# Reading a minibinder's interface with a Pediococcus reductase

The target is a reductase from Pediococcus, or possibly one domain of it: MLIRYSESNRKVTMGILSFMDGLSNMELINKTIDIFSENDNKLIYLQKNNDQFIGVALVIIDNNCVILDRMAFIPNENTVYNQNDILRSLQSIYPHKRLMGSLKTASVLERFEMSQNHEE

The starting design is a 91-residue minibinder: MKKSELKILKKLAAKVFEEKLGKKSTPGDFKILKLTSSVIQLKDGSISKNYKFKVYNYKTKKIYYVLIEKLKGKYWVQLHDKNGHLLIAVF

Predicted starting complex, target first:
């Protein structure tokens, strides 16, 4: 289940983002949160499972597309199931936009799209 | 890959550099270091063609990644720096 970021979630969001490759610096983590929380076209989603926040999705949107820029998960939760759950949730939130990957998420998006074709 | 399609992709890459740098850019301004591609059929039956270019730009003297998706006659282009940060997207 994806929940839109609010400032009450800042500490947990920082904790989850610290597990993302190349984002171990707290100043860079805070800057990232500020950029994605203070812009109309950049959004932070928290992934919640069993009353626990297990993941974060950084998203860039415009009129026609949604780019999943980055994902982060707490240890042992970076699974194909949890990655696909984020992507399915974004499709539900933005049913009229093209869901796209970034350089960092392109392979995850490709796997997700292949799995949807197979399920049908 | 067809030579005509590669020519189109190079022009698209030049356009995204032009948008980012604010001055004219041509395919001659960068060197393709690596090109990979994939083809995926989407749930609605449409075909998504995806291209990833690792490039060296002679004017900036930096490495970039250019992502291009062709879908339903439309191109979606992203420019990333060498560390994977999104610099600009053109849709």
């Amino acid at each position: 289940m994806l929940i839109r970021y609010s400032e009450s979630n800042r500490k947990v969001t920082m904790g989850i983002l610290s597990f993302m490759d190349g984002l171990s610096n707290m100043e860079l983590i805070n800057k990232t949160i500020d950029i994605f929380s203070e812009n109309d076209n950049k959004l932070i989603y928290l992934q919640k499972n069993n009353d626990q926040f297990i993941g974060v999705a950084l998203v860039i949107i415009d009129n026609n597309c949604v780019i999943l820029d980055r994902m982060a998960f707490i240890p042992n939760e970076n699974t194909v199931y949890n990655q696909n759950d984020i992507l399915r949730s974004l499709q539900s939130i933005y049913p009229h936009k093209r869901l796209m990957g970034s350089l960092k998420t392109a392979s995850v998006l490709e796997r997700f799209e292949m799995s949807q074709n197979h399920e049908e | 890959m067809k030579k005509s399609e590669l020519k189109i992709l190079k022009k698209l890459a030049a356009k995204v550099f032009e948008e980012k740098l604010g001055k004219k850019s041509t395919p001659g301004d960068f060197k393709i270091l690596k090109l990979t591609s994939s083809v995926i059929q989407l749930k609605d039956g449409s075909i998504s063609k995806n291209y990833k270019f690792k490039v060296y730009n002679y004017k900036t003297k930096k490495i970039y990644y250019v992502l291009i998706e062709k879908l339903k006659g439309k191109y979606w282009v992203q420019l990333h720096d060498k560390n994977g940060h999104l610099l600009i997207a053109v849709f």

The site on the target includes a strand carrying R98, M100 and G101, the loop that follows with S102, L103 and K104, and a helix presenting E110, E113, M114 and N117. The binder meets this mix of charged and greasy surface mainly with its four strands.

Each round mutates the best binder so far, which we'll call the incumbent. All structures and binding effects here are predicted by computer, and none has been measured.

## The binder's last strand and nearby loops

Round 1 brings A13->S and F91->L, and predicted binding is probably indistinguishable from the incumbent's, so the starting design stays. Position 13, in the binder's first helix, has no lasting contact with the target as either residue. At the binder's tail, F91 rests against target D62, C65 and M100, while the smaller leucine lies against target N64 instead. The aromatic ring seems dispensable.

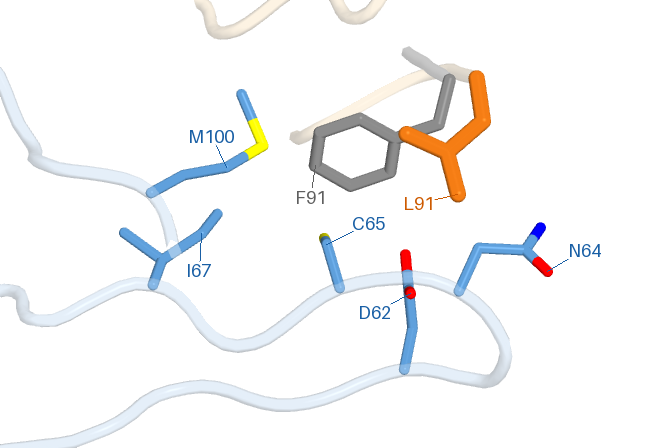
F91->L is shown with the old side chain in gray, the new one in orange, and target D62, N64, C65, I67 and M100 in blue. Dashes in these pictures mark polar contacts in a single prediction; only those that persist from model to model count as bonds in the text.

In round 2, the affinity of the L12->I and W76->F variant is estimated to be close to the incumbent's, and neither mutation is kept. Binder position 12 stays out of the interface. On the fourth strand, W76 lies on target M100, and phenylalanine keeps that contact while also reaching target C65 and R98. Either ring appears able to cover the methionine.

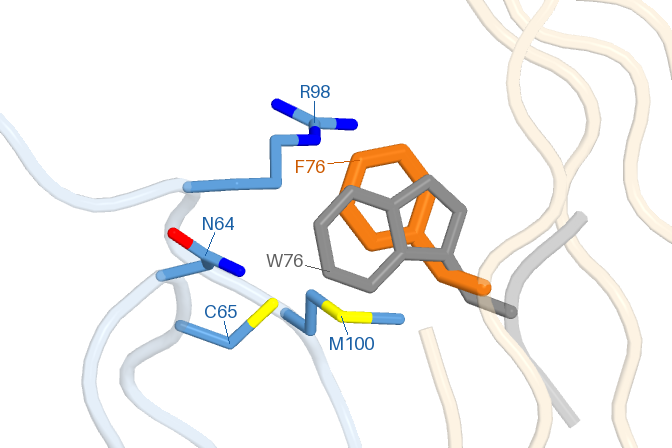
W76->F is drawn with target N64, C65, R98 and M100.

Relative to the incumbent, round 3's N83->Q is predicted to bind about the same, and it is set aside. In a binder loop, N83 makes a backbone hydrogen bond with target K104, which the longer glutamine only grazes. That bond probably contributes little.

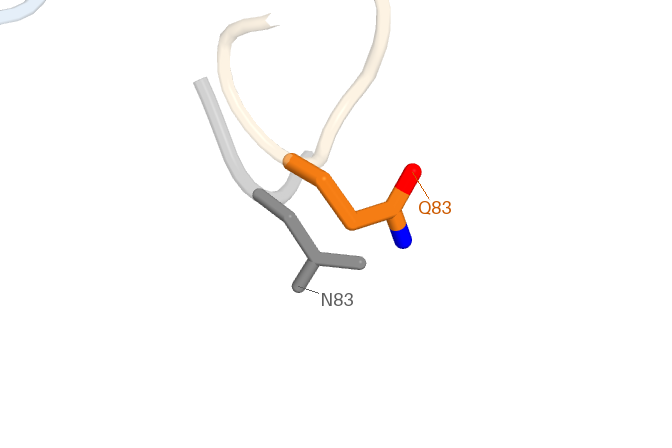
N83->Q is shown in close-up, with no target residue near enough to draw.

## Around target L103 and R98

Round 4 puts K52->L in the binder: likely a poorer binder than the incumbent, by the prediction. On the second strand, both lysine and leucine lean on target L103, so the contacts don't explain the loss. Lysine's reach or charge may matter, even beside a hydrophobic partner.

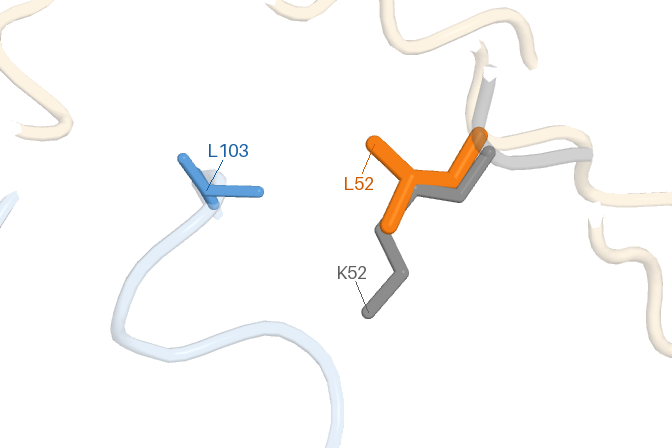
K52->L appears beside target L103.

Round 5 pairs S48->W with K52->V, and modelled binding is probably far looser than the incumbent's. Binder S48, also on the second strand, just brushes target R98, whereas tryptophan spreads over target L109, E110 and E113. Hydrogen bonds appear elsewhere too: a backbone bond between binder K43 and target N117, and one between binder H85 and target R70. But the short valine nearly loses target L103. That fits a need for reach at position 52, though the tryptophan could share the blame.

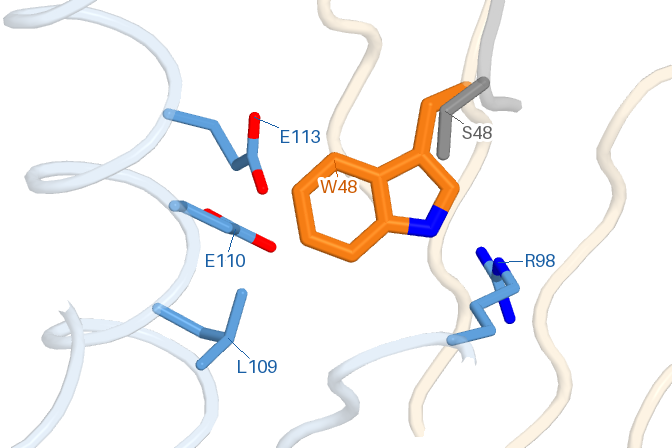
S48->W is shown with target R98, L109, E110 and E113.

For round 6, the affinity of the S48->H and H85->Y variant is estimated to be lower than the incumbent's. Histidine at 48 settles against target R98 and hydrogen bonds to it and to target E113. In the binder's loop, tyrosine presses on target R70, which H85 hardly reaches. The added contacts don't account for the decline, and neither mutation can be singled out.

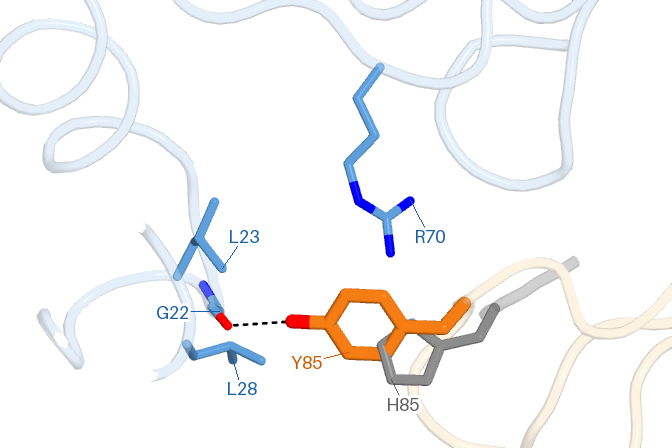
H85->Y is drawn with target G22, L23, L28 and R70.

Relative to the incumbent, round 7's S38->N with L67->V is predicted to bind worse. On the first strand, asparagine turns serine's glancing contact with target E110 into a hydrogen bond, and binder K43 gains a backbone bond with target N117. On the third strand, L67 covers target S102 and L103, but valine reaches only L103, and binder K52 loses its own contact there. Thinner coverage of this target loop may outweigh the new bonds.

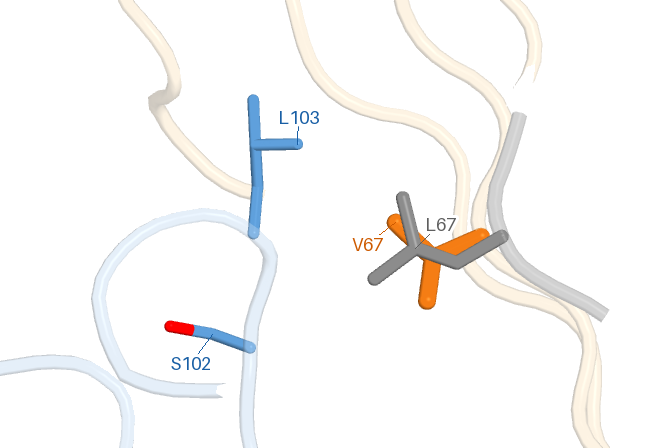
L67->V appears with target S102 and L103.

Round 8 puts L42->Q and Y65->K in the binder: likely a much poorer binder than the incumbent, as computed. The first strand's L42 rests on target E113, while glutamine hydrogen bonds to target R98 instead. Position 65, on the third strand, still touches target L103, but with a flexible, charged chain in place of a broad ring. Both mutations give up hydrophobic surface, and either could be responsible.

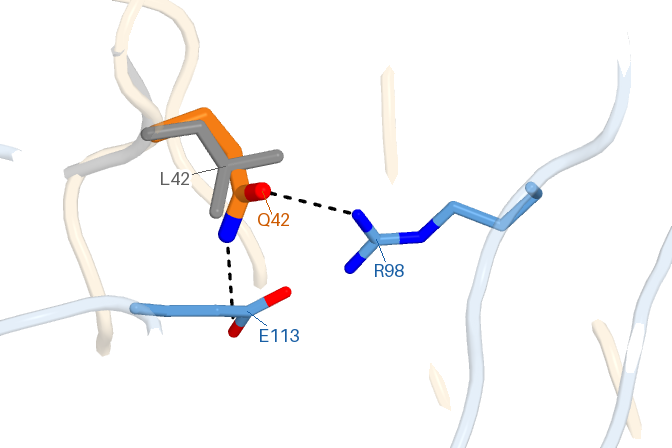
L42->Q is shown with target R98 and E113.

## Across the target's strands

Round 9 tries L86->S, with predicted binding probably looser than the incumbent's. This binder loop leucine skims target I60, I67 and D69. Serine keeps faint contact with I60 and D69 but loses I67. Even light hydrophobic cover over those isoleucines seems useful, and a small polar side chain supplies little of it.

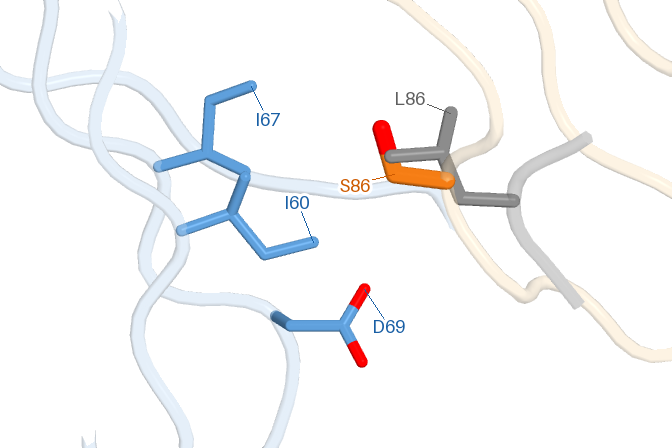
L86->S is drawn with target I60, I67 and D69.

In round 10, the affinity of the L71->A and L86->K variant is estimated to be far below the incumbent's. The binder can no longer be placed reliably on the target, so there are no new contacts to read. Alanine removes most of the third-strand side chain that lies against target R98, and lysine brings a charge to the position near the target's isoleucines. Either is a plausible cost.

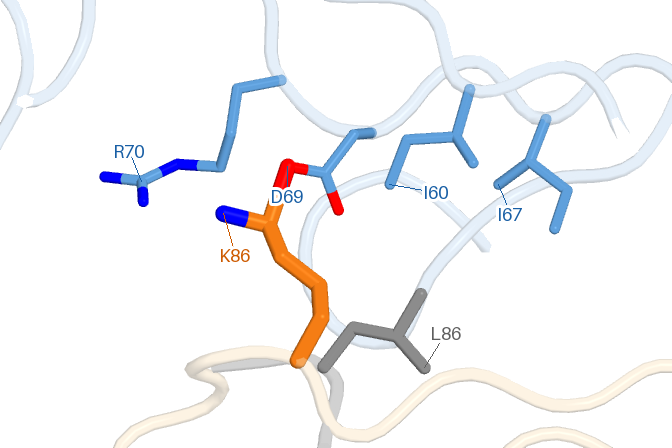
L86->K appears with target I60, I67, D69 and R70.

Relative to the incumbent, still the starting design, round 11's E69->L is predicted to bind far worse. On the binder's third strand, E69 forms a salt bridge with target R98. Leucine has no charge to offer the arginine, and no dependable binding arrangement emerges. Since this mutation comes alone, it is good evidence that the charge pair anchors the interface.

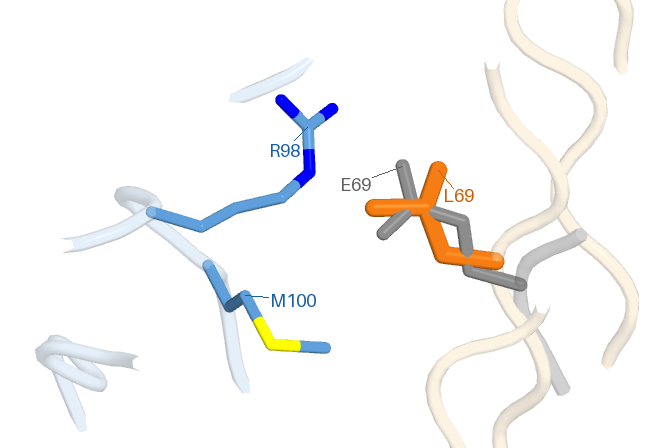
E69->L is shown with target R98 and M100.

## The target's helix, loop and strand together

Round 12 puts I40->V and H80->Y in the binder: likely a better binder than the incumbent, by the prediction, and both mutations carry forward. On the first strand, I40 touches target E110, while the smaller valine nestles against target E110, E113 and M114. On the fourth, tyrosine lies over target S102 and L103 just as histidine does. A closer fit to the helix or a larger ring on the loop could help, but this round can't separate them.

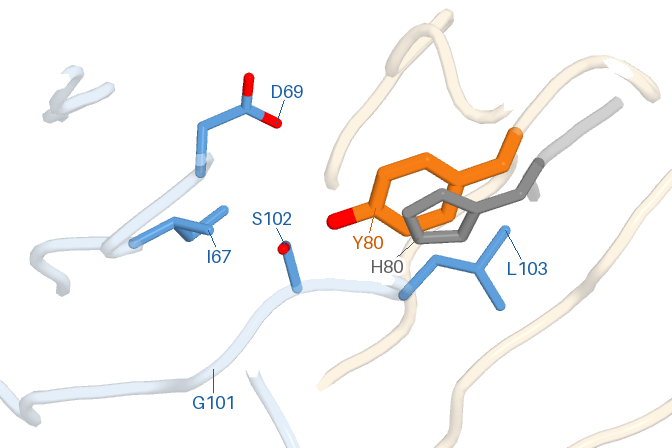
H80->Y is drawn with target I67, D69, G101, S102 and L103.

Round 13 combines E69->D and F91->Y, and modelled binding is probably far looser than the new incumbent's. Aspartate keeps the charge but is one carbon shorter, and it sits against target M100 with no salt bridge to target R98. Tyrosine at 91 trades target D62, C65 and M100 for N64. Binder S48 gains a hydrogen bond to target R98, while binder W76 and L86 lose their hold on target N64 and I60, respectively. A similar shift at 91 is tolerated in round 1, so the missing bridge is the likelier cause.

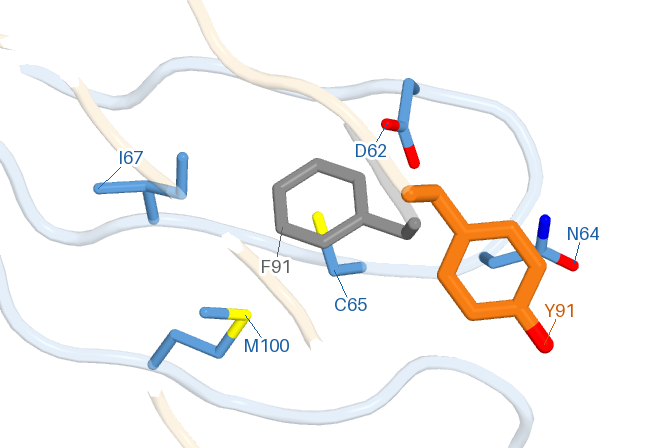
F91->Y appears with target D62, N64, C65, I67 and M100.

In round 14, the N50->K variant's affinity is estimated to be higher than the incumbent's, and it takes over. Asparagine at this second-strand position has no stable partner, but lysine reaches target E113 and forms a salt bridge. It also comes near the positive target R98, a repulsion the bridge apparently outweighs. Binder K50 and E69 now offer opposite charges to target E113 and R98.

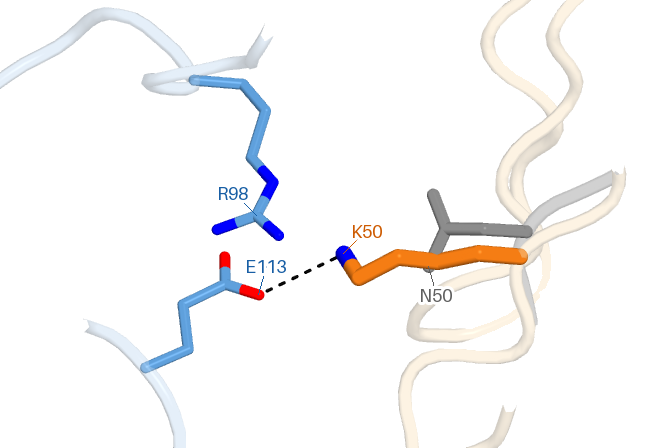
N50->K is shown with target R98 and E113.

Relative to this incumbent, round 15's Q41->N with L71->W is expected to bind about the same, and neither is kept. On the first strand, Q41's faint contact with target N117 becomes a backbone hydrogen bond with asparagine. Tryptophan at 71 lies against target R98 as leucine does, suggesting room for bulk there without an evident reward.

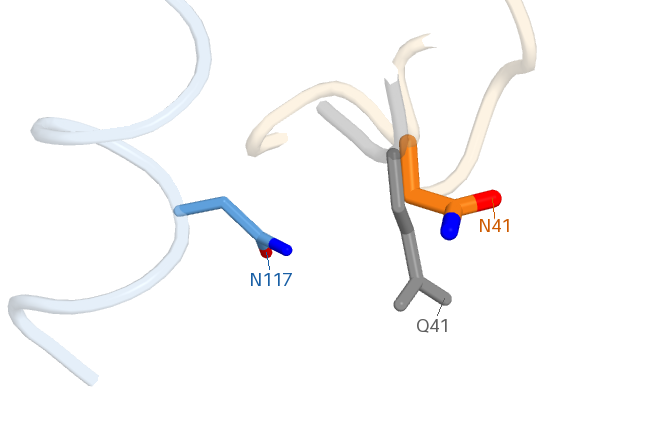
Q41->N is drawn beside target N117.

Round 16 puts Y80->Q in the binder: likely a much poorer binder than the incumbent, as modelled. Glutamine still touches target L103 and hydrogen bonds to its backbone, and binder N83 gains a backbone bond with target R70. But tyrosine's contact with target S102 is gone. A flat ring across this loop appears to be worth more than the added polar bonds.

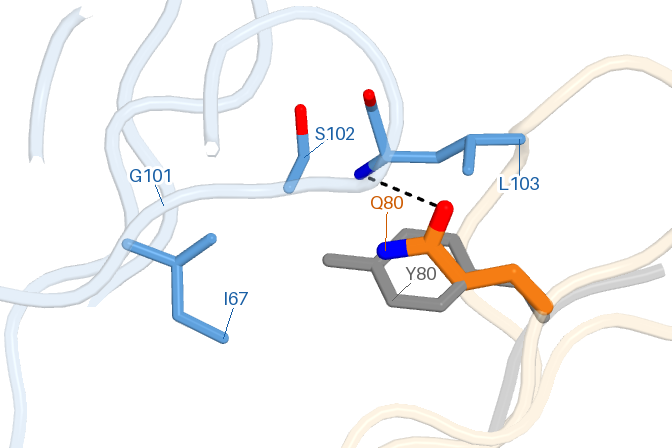
Y80->Q appears with target I67, G101, S102 and L103.

Round 17 brings V40->E and K50->H, with predicted binding probably far looser than the incumbent's. The binder's placement is too uncertain to yield contacts. Glutamate puts a negative charge where valine meets the acidic target E110 and E113, and histidine, shorter than lysine and mostly neutral, is unlikely to preserve the bridge to E113. Both may spoil the match with this helix.

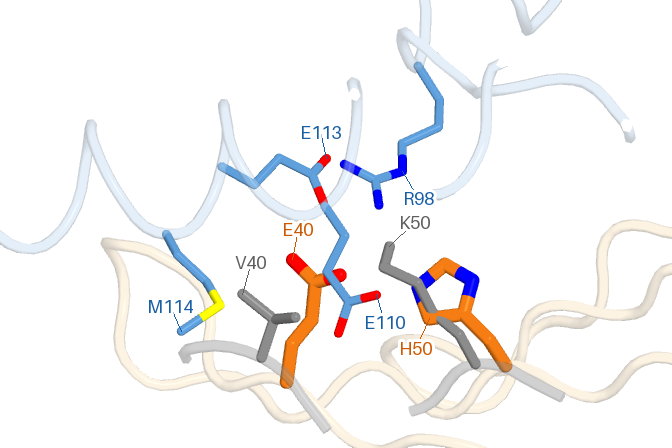
V40->E and K50->H are shown with target R98, E110, E113 and M114.

In round 18, the affinity of the S38->H and E69->Q variant is estimated to be far lower than the incumbent's, again without a trustworthy bound structure. In the incumbent, binder S38 hydrogen bonds to target E110, and a bulkier histidine may disturb that. Glutamine at 69 has glutamate's length but lacks its charge, so it cannot form the salt bridge to target R98, a likely cost given round 11.

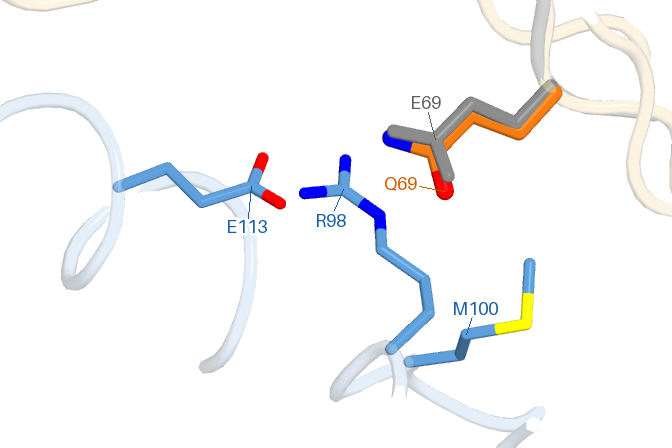
E69->Q is drawn with target R98, M100 and E113.

## The whole interface

The best design overall comes from round 14 and carries I40->V, N50->K and H80->Y. It is predicted to bind far better than the starting design, with a confidently modelled interface.

Its sequence is: MKKSELKILKKLAAKVFEEKLGKKSTPGDFKILKLTSSVVQLKDGSISKKYKFKVYNYKTKKIYYVLIEKLKGKYWVQLYDKNGHLLIAVF

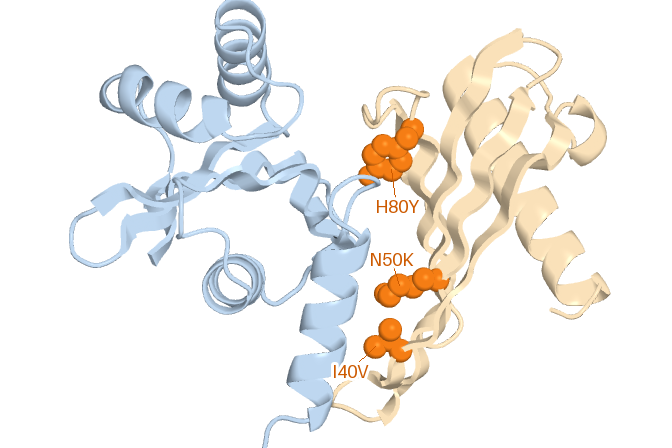
The final complex shows the target in pale blue and the binder in pale orange, with side chains that differ from the start as orange spheres.

The predictions favor complementary charges with enough reach: glutamate at binder position 69 for target R98, and lysine at 50 for target E113. Every variant that replaces E69 fares far worse, even the one with aspartate. Along the target's helix, the favored design has a small hydrogen-bonding serine at 38 and hydrophobic side chains at 40 and 42.

Over target S102 and L103, the predictions favor an aromatic ring at binder position 80, accompanied by L67, Y65 and the long K52, while binder Q78 bonds to the backbone of target G101. They also prefer leucine to serine at binder position 86, near target I60. Binder positions 71, 76 and 91 seem to tolerate other sizeable hydrophobic residues.

The changes to avoid, by these predictions, are shortening or neutralizing the salt-bridge partners, thinning the cover on target L103, and swapping hydrophobic contacts for polar or charged ones, probably including an acid facing the target's glutamates. Extra hydrogen bonds alone are a poor guide, since several variants gain them and still lose predicted affinity.